The target is a response regulator receiver protein from Cyanothece sp.

Target sequence: MKALIVDQCLLLGTLLSRDLQDLGIGAIAVDTIARAKTEILRSKPDVLITDLFFKDGDFLEFASYRELFPIILLTIHHDSIGSDELKKGVDTCLHKSVNPIPLLVVAEKLVERRRAATLCRPILSGKI

Starting minibinder: LAEQFRREMREVVADLMADPGDRKSRYNVPSMYRVAYARYRQGRNAGGVFTEEFLEEFRELVEDAYRAQGEDPSEFLRELRRAEEEEDALN

Computed backbone of the complex, before any changes:
Amino acid sequence: MKALIVDQCLLLGTLLSRDLQDLGIGAIAVDTIARAKTEILRSKPDVLITDLFFKDGDFLEFASYRELFPIILLTIHHDSIGSDELKKGVDTCLHKSVNPIPLLVVAEKLVERRRAATLCRPILSGKI
Amino acid sequence: LAEQFRREMREVVADLMADPGDRKSRYNVPSMYRVAYARYRQGRNAGGVFTEEFLEEFRELVEDAYRAQGEDPSEFLRELRRAEEEEDALN
């Protein structure tokens, strides 16, 4: 499993990627939407882990990628985000300060759920 | 690592001071602070980067930036304290 981390603070994103690498998964961090899109084209991740805001936009710029892989939003506003906000562009939302072990557990469940759904029915192009 | 994080701290605080009403900058400073606090509390401190002394340095940087512009840092510092309290309640 490979994770792409998009964090406005590159050091914090890099530290999170190292935490996930220490747990045995591939992970890299970038700090802008543009760099994230370039990395997705170079090597598609199994899961995207995104911050709320970036210099070049916000997490909703990734919404169309939900057809390819699950997206996890990390935010300090976790308790105030309702289910409608989650349905707009992400599969789930966790606290920005989440420990890497629970984060990996959620990521693995989302990836496994997507793989199970693919085996049970055809992937429909254009479905959101 | 400590020097790189201090540089990124200064950058995000400078962005906030350049446009204090900007939603992104108003979010990004407390977001960085909360993660640094959480790493300190959880012992995931990257070889000693995230310490109480470092957190105090972060708060002082914010306070000094507000005072340099003749602005009151009190509301923002209360926001950082609230972020600590919320993190402590999670752990």

All structures and binding effects described here were computed, and none was measured.

The first step changed the binder in three places: V to S at position 35, E to L at 71 and F to I at 76. Compared with the starting design, this produced tighter predicted binding, and all three mutations were kept. In helix 2, V35 had rested against the target's L12 and K96, while the smaller serine touched only L12. Its neighbor R34 gained a hydrogen bond to target H95. Positions 71 and 76 lay off the interface, and no single mutation could be credited.

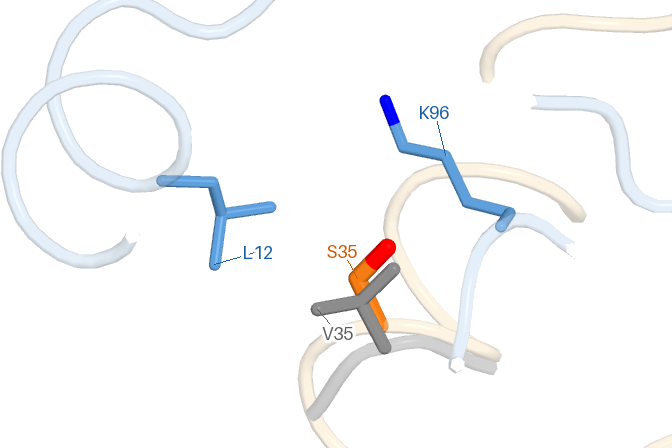
V to S at binder position 35 beside target L12 and K96, with the old side chain gray, the new one orange and target residues blue. Each close-up shows one of several predicted models, with close polar atoms joined by dashes; only those that persist from model to model count as bonds in the text.

Next, Y to R at position 40 was predicted to leave the binder better able to bind, and it was carried forward. Neither side chain made lasting contact with the target. Elsewhere, binder M9 and M32 picked up contacts while parts of helix 1 lost theirs, so the benefit may have been indirect.

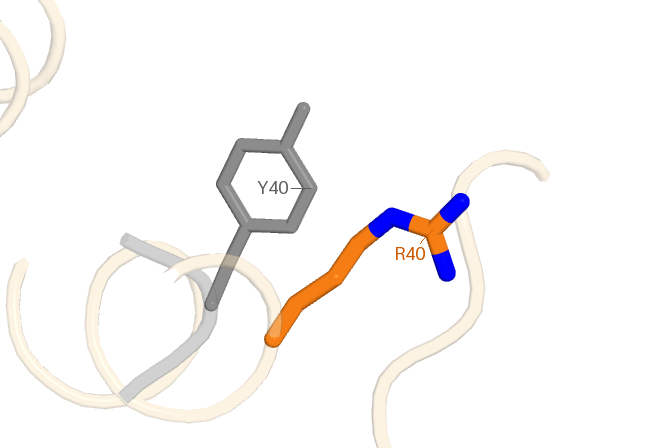
Y to R at binder position 40, with no target residue near enough to draw.

With R to Y at position 39, the modelled bond with the target was far weaker than in the best design so far. This helix 2 arginine had lain against target L15 and formed a salt bridge with D19. Tyrosine reached the target's L12, L15 and V98 but had no positive charge to offer D19. The added hydrophobic contact apparently could not replace that pairing, and arginine stayed.

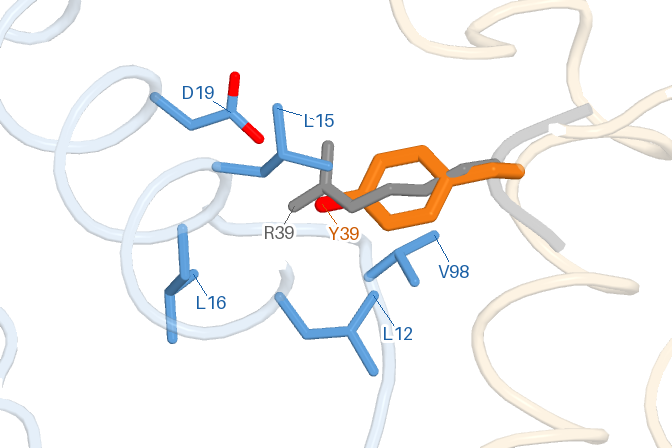
R to Y at binder position 39, with target L12, L15, L16, D19 and V98.

Following K to N at position 24 and R to W at 39, the complex showed severely impaired predicted binding. Binder N24 hydrogen-bonded to target Q8 and touched F54, giving up the lysine's contact with F53 and its hydrogen bond to the F54 backbone. Tryptophan kept target L15 but lost the D19 salt bridge, a likely cost given the tyrosine result. Both were discarded.

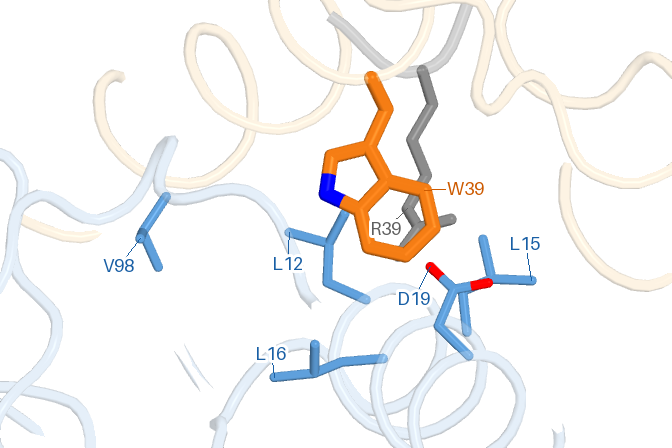
R to W at binder position 39, with target L12, L15, L16, D19 and V98.

Relative to the best design so far, R to H at position 34 with L to R at 90 made the predicted interaction stronger, and both were adopted. Histidine still sat against target I76 and H95, though without the arginine's hydrogen bond to H95. In helix 4, the new R90 hydrogen-bonded to target S97, where leucine had made no stable contact. Either mutation could have supplied the gain.

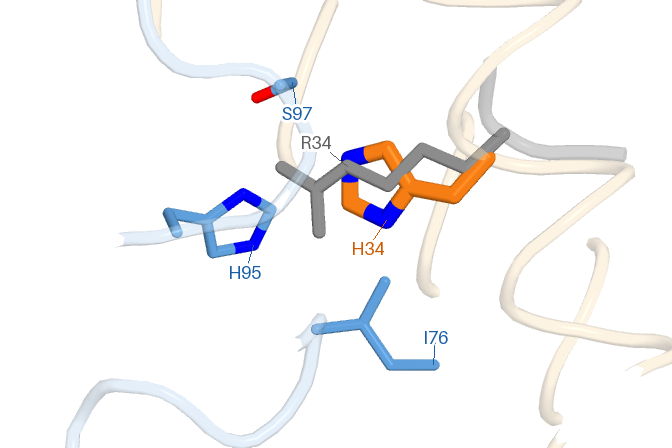
R to H at binder position 34, with target I76, H95 and S97.

N to G at position 45 produced looser predicted binding and was dropped. Neither version of this binder loop residue engaged the target, and contacts with target L11 and L12 were merely reshuffled. Glycine may have made the loop too flexible, but the contacts alone did not explain the loss.

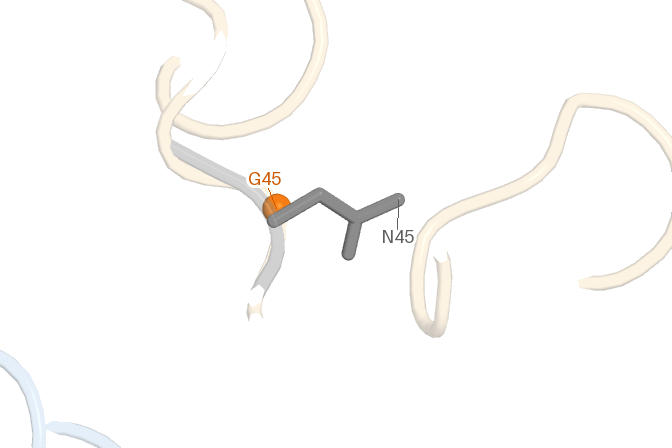
N to G at binder position 45, with no target residue in drawing range.

The variant with P to A at position 30 and R to V at 39 was expected to be much less able to bind, and was not kept. Alanine, like proline, only grazed target I76. The short, uncharged valine lost the salt bridge to target D19 and most of the contact with L15, making it the likelier cause.

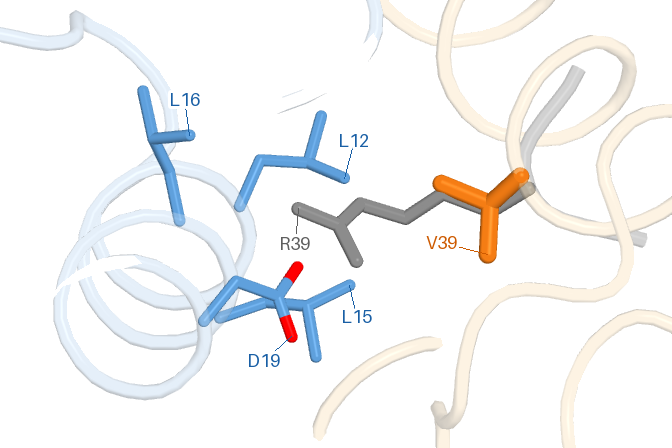
R to V at binder position 39, with target L12, L15, L16 and D19.

With K to V at position 24, N to D at 28 and E to D at 86, the computed bond was far weaker, so none was retained. Valine lost the lysine's hold on target F53 and the F54 backbone. Binder D28 only brushed target Q8, and D86 lost a faint contact with H95. The first two mutations also made the binder more negative near the target's acidic D51 and D56, which may have added repulsion.

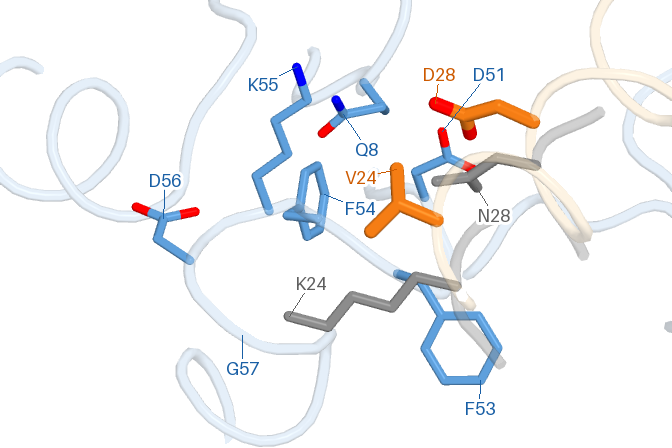
K to V at binder position 24 and N to D at 28, with target Q8, D51, F53, F54, K55, D56 and G57.

Following D to A at position 15, P to L at 30 and F to R at 54, the complex showed improved predicted binding, and this became the best design so far. Binder positions 15 and 54 stayed off the interface, and L30 only skimmed target I76. In helix 1, however, Q4 met target L11, while E8 touched C9 and hydrogen-bonded to the L10 backbone. Alanine and leucine suit helices better than aspartate and proline, so a steadier binder was one possible reason.

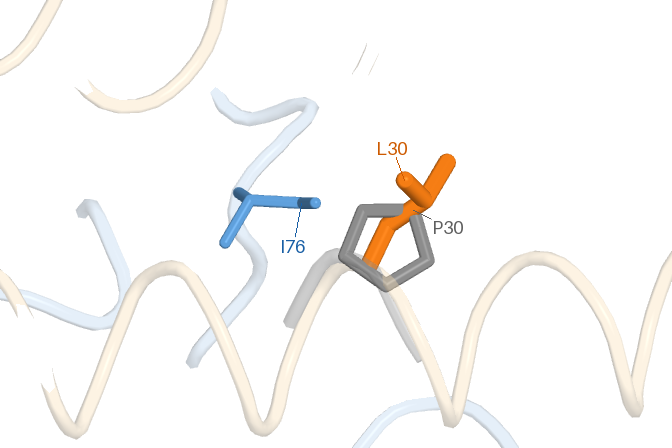
P to L at binder position 30, beside target I76.

Together, L to W at position 1, E to P at 8 and R to M at 90 made the modelled interaction weaker and were set aside. Tryptophan lost a slight contact with target L11, and methionine lost the hydrogen bond to S97. Binder E8 had hydrogen-bonded to the backbone of target L10 and L11, whereas proline only touched C9. Proline cannot make those side-chain bonds and may also have distorted helix 1.

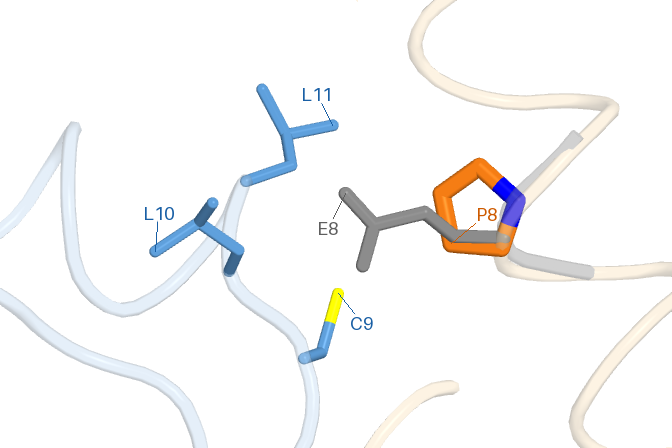
E to P at binder position 8, with target C9, L10 and L11.

L to F at position 1, K to R at 24 and R to Q at 44 produced roughly equivalent predicted binding, leaving the best design so far in place. Phenylalanine spread over target L11, L15 and R18, and R24 preserved the contact with F53. The binder's loop residue R44 had formed a salt bridge with target D19 and leaned on P100; glutamine hydrogen-bonded to N99 instead. Gains and losses may have cancelled.

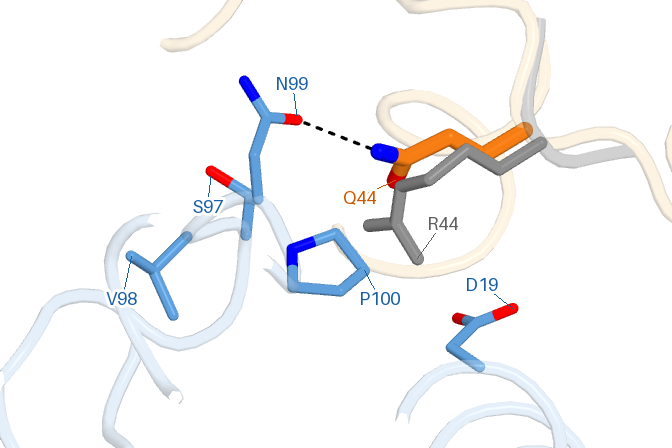
R to Q at binder position 44, with target D19, S97, V98, N99 and P100.

R to I at position 90 was predicted to leave the binder about as able to bind as before, and was not adopted. Isoleucine gave up both the arginine's contact with target H95 and its hydrogen bond to S97, which suggested that these contributed little.

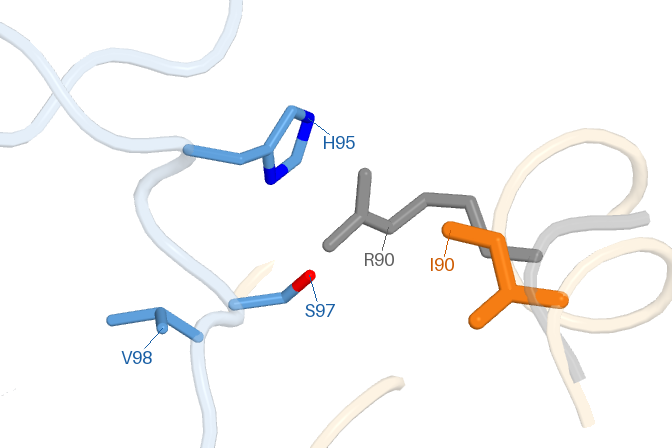
R to I at binder position 90, with target H95, S97 and V98.

With L to S at position 30, R to E at 44 and V to E at 49, the predicted bond was weaker, and the mutations were dropped. Binder S30 remained marginal at target I76, while E49 made firmer contact with L11. E44 lost both D19 and P100 on the target. Unlike the earlier glutamine, it brought a negative charge near D19 and found no substitute partner, a plausible source of the decline.

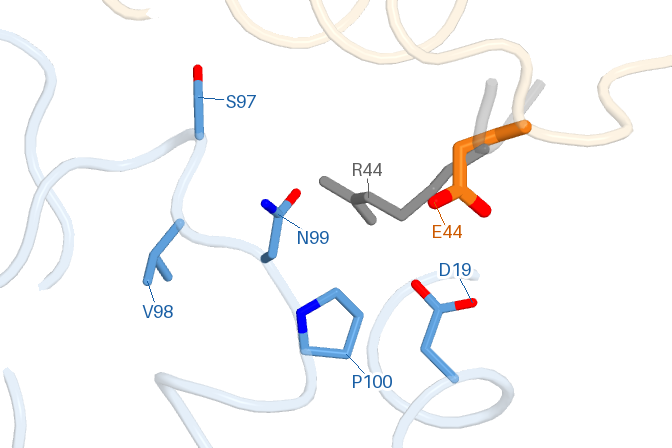
R to E at binder position 44, with target D19, S97, V98, N99 and P100.

Following Q to Y at position 4, R to D at 39 and E to S at 87, computed binding was greatly impaired, and none was kept. Tyrosine made only glancing contact with target L11, and serine lost the glutamate's hydrogen bond to S97. Binder D39 lost target L15 and D19 alike, probably because it was too short for the first and repelled by the second.

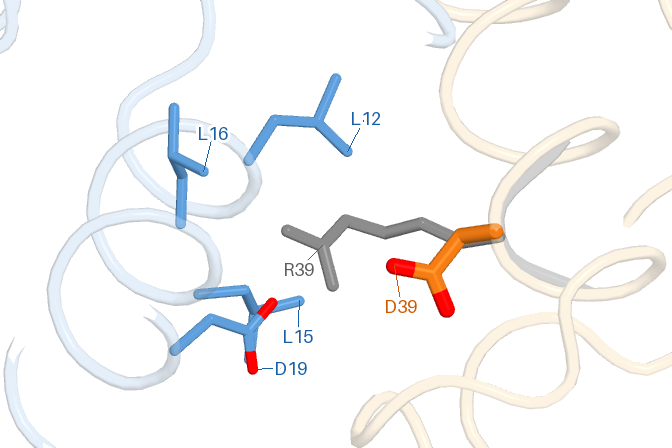
R to D at binder position 39, with target L12, L15, L16 and D19.

Relative to the best design so far, M to F at position 32, S to A at 35 and F to Q at 50 made the predicted interaction much weaker and were rejected. Binder F32 added target L12 to its C9 contact, while A35 traded L12 for K96. The loop residue F50 had covered target L11 and L15, and polar glutamine held neither. Uncovering those leucines could have been costly, though the step did not isolate that effect.

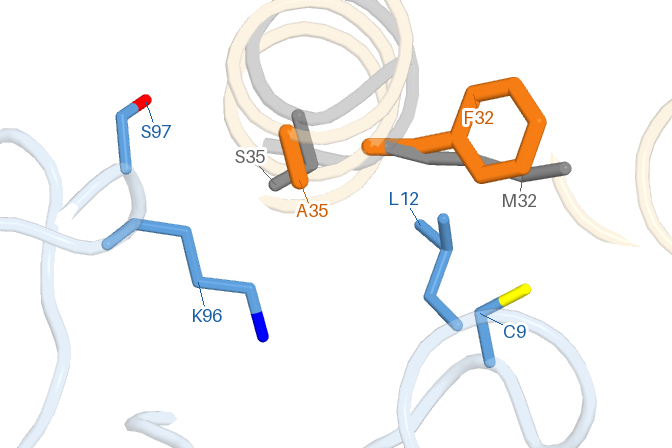
M to F at binder position 32 and S to A at 35, with target C9, L12, K96 and S97.

N to Q at position 28, M to Q at 32 and R to Y at 39 produced far looser predicted binding and were not retained. Binder Q28 added a hydrogen bond to the backbone of target F53, and Q32 added contact with L12. Tyrosine again exchanged the D19 salt bridge for hydrophobic contacts, and the glutamines evidently did not make up for it.

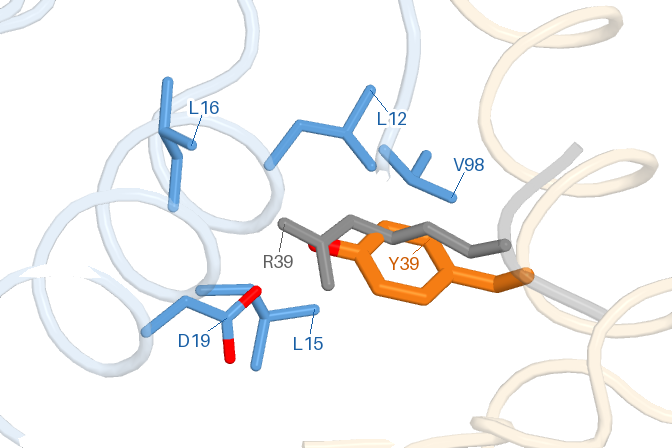
R to Y at binder position 39, with target L12, L15, L16, D19 and V98.

The variant with E to D at position 11 and K to L at 24 was expected to be less able to bind, and was discarded. Binder position 11 stayed off the interface, and leucine touched target F53 just as lysine had. The contacts gave no explanation, although the lost positive charge or aspartate's poorer fit in a helix might have mattered.

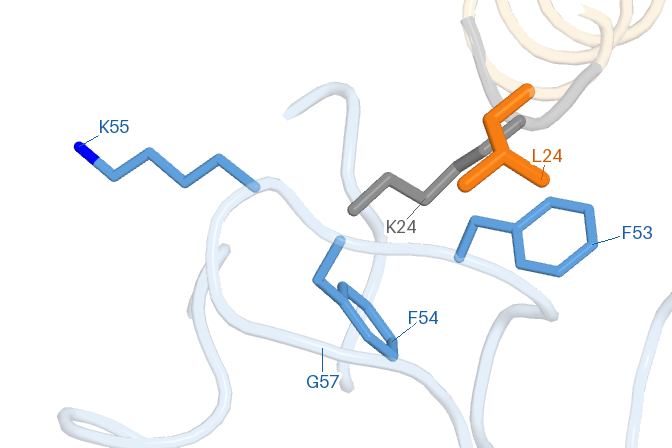
K to L at binder position 24, with target F53, F54, K55 and G57.

With R to L at position 90, the modelled bond was about as strong as in the best design so far, so arginine remained. Like isoleucine, leucine let go of target H95 and S97 at little apparent cost. This hinted that H34 had been the more useful mutation when it arrived with R90.

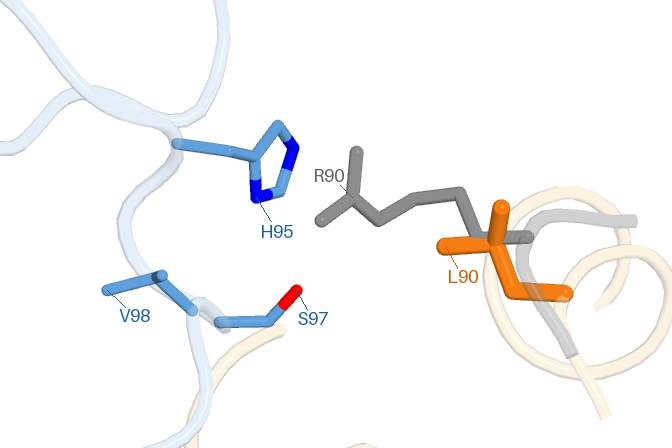
R to L at binder position 90, with target H95, S97 and V98.

Following S to N at position 35, A to M at 46 and E to D at 87, the complex showed sharply impaired predicted binding, and all three were dropped. Binder N35 kept target L12 and added K96, while M46 kept L15 and added R18. The shorter D87 lost the hydrogen bond to target S97. That loss, or crowding by the two larger side chains, might have been responsible.

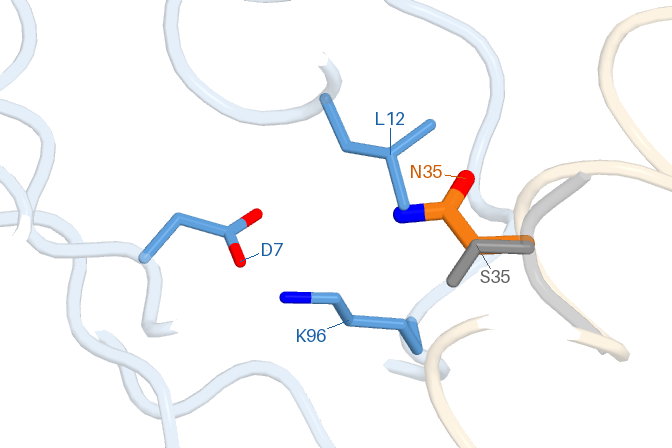
S to N at binder position 35, with target D7, L12 and K96.

The best design overall came from the ninth step. It carried A15, L30, H34, S35, R40, R54, L71, I76 and R90, and was predicted to bind far better than the starting design, with a confidently modelled interface.

Final minibinder: LAEQFRREMREVVAALMADPGDRKSRYNVLSMYHSAYARRRQGRNAGGVFTEERLEEFRELVEDAYRAQGLDPSEILRELRRAEEEEDARN

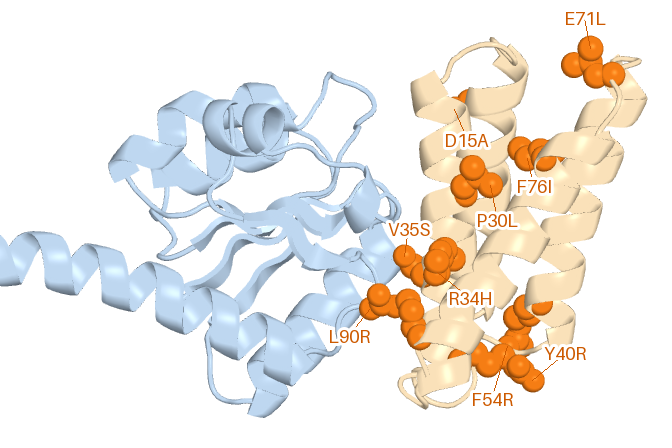
The final complex, with the target pale blue, the binder pale orange and side chains that differ from the start shown as orange spheres.

For this target, the predictions most clearly favored arginine at binder position 39, long enough to lie along target L15 and charged to pair with D19. Every variant with an aromatic, small or acidic residue there fared much worse. Binder R44 also paired with D19, and in combined mutations glutamine was tolerated there while glutamate accompanied a loss. Position 24, beside target F53, appeared to prefer lysine or arginine.

The favored design also covered the target's L11, L12 and L15, using aromatic F5 and F50 and small S35 and A46. Binder E8 bonded to the backbone of target L10 and L11, and E87 reached S97, though neither was tested alone. Binder Y27, never mutated, nestled among target L52, F53, I76 and H77 and hydrogen-bonded to T75, with H34 nearby against I76 and H95. Position 90 was permissive.

The predictions argued against acids near target D19, glycine at binder position 45 and, less certainly, proline at 8 or a polar residue at 50. Extra contacts alone did not ensure better predicted binding, least of all when they cost the salt bridge from R39.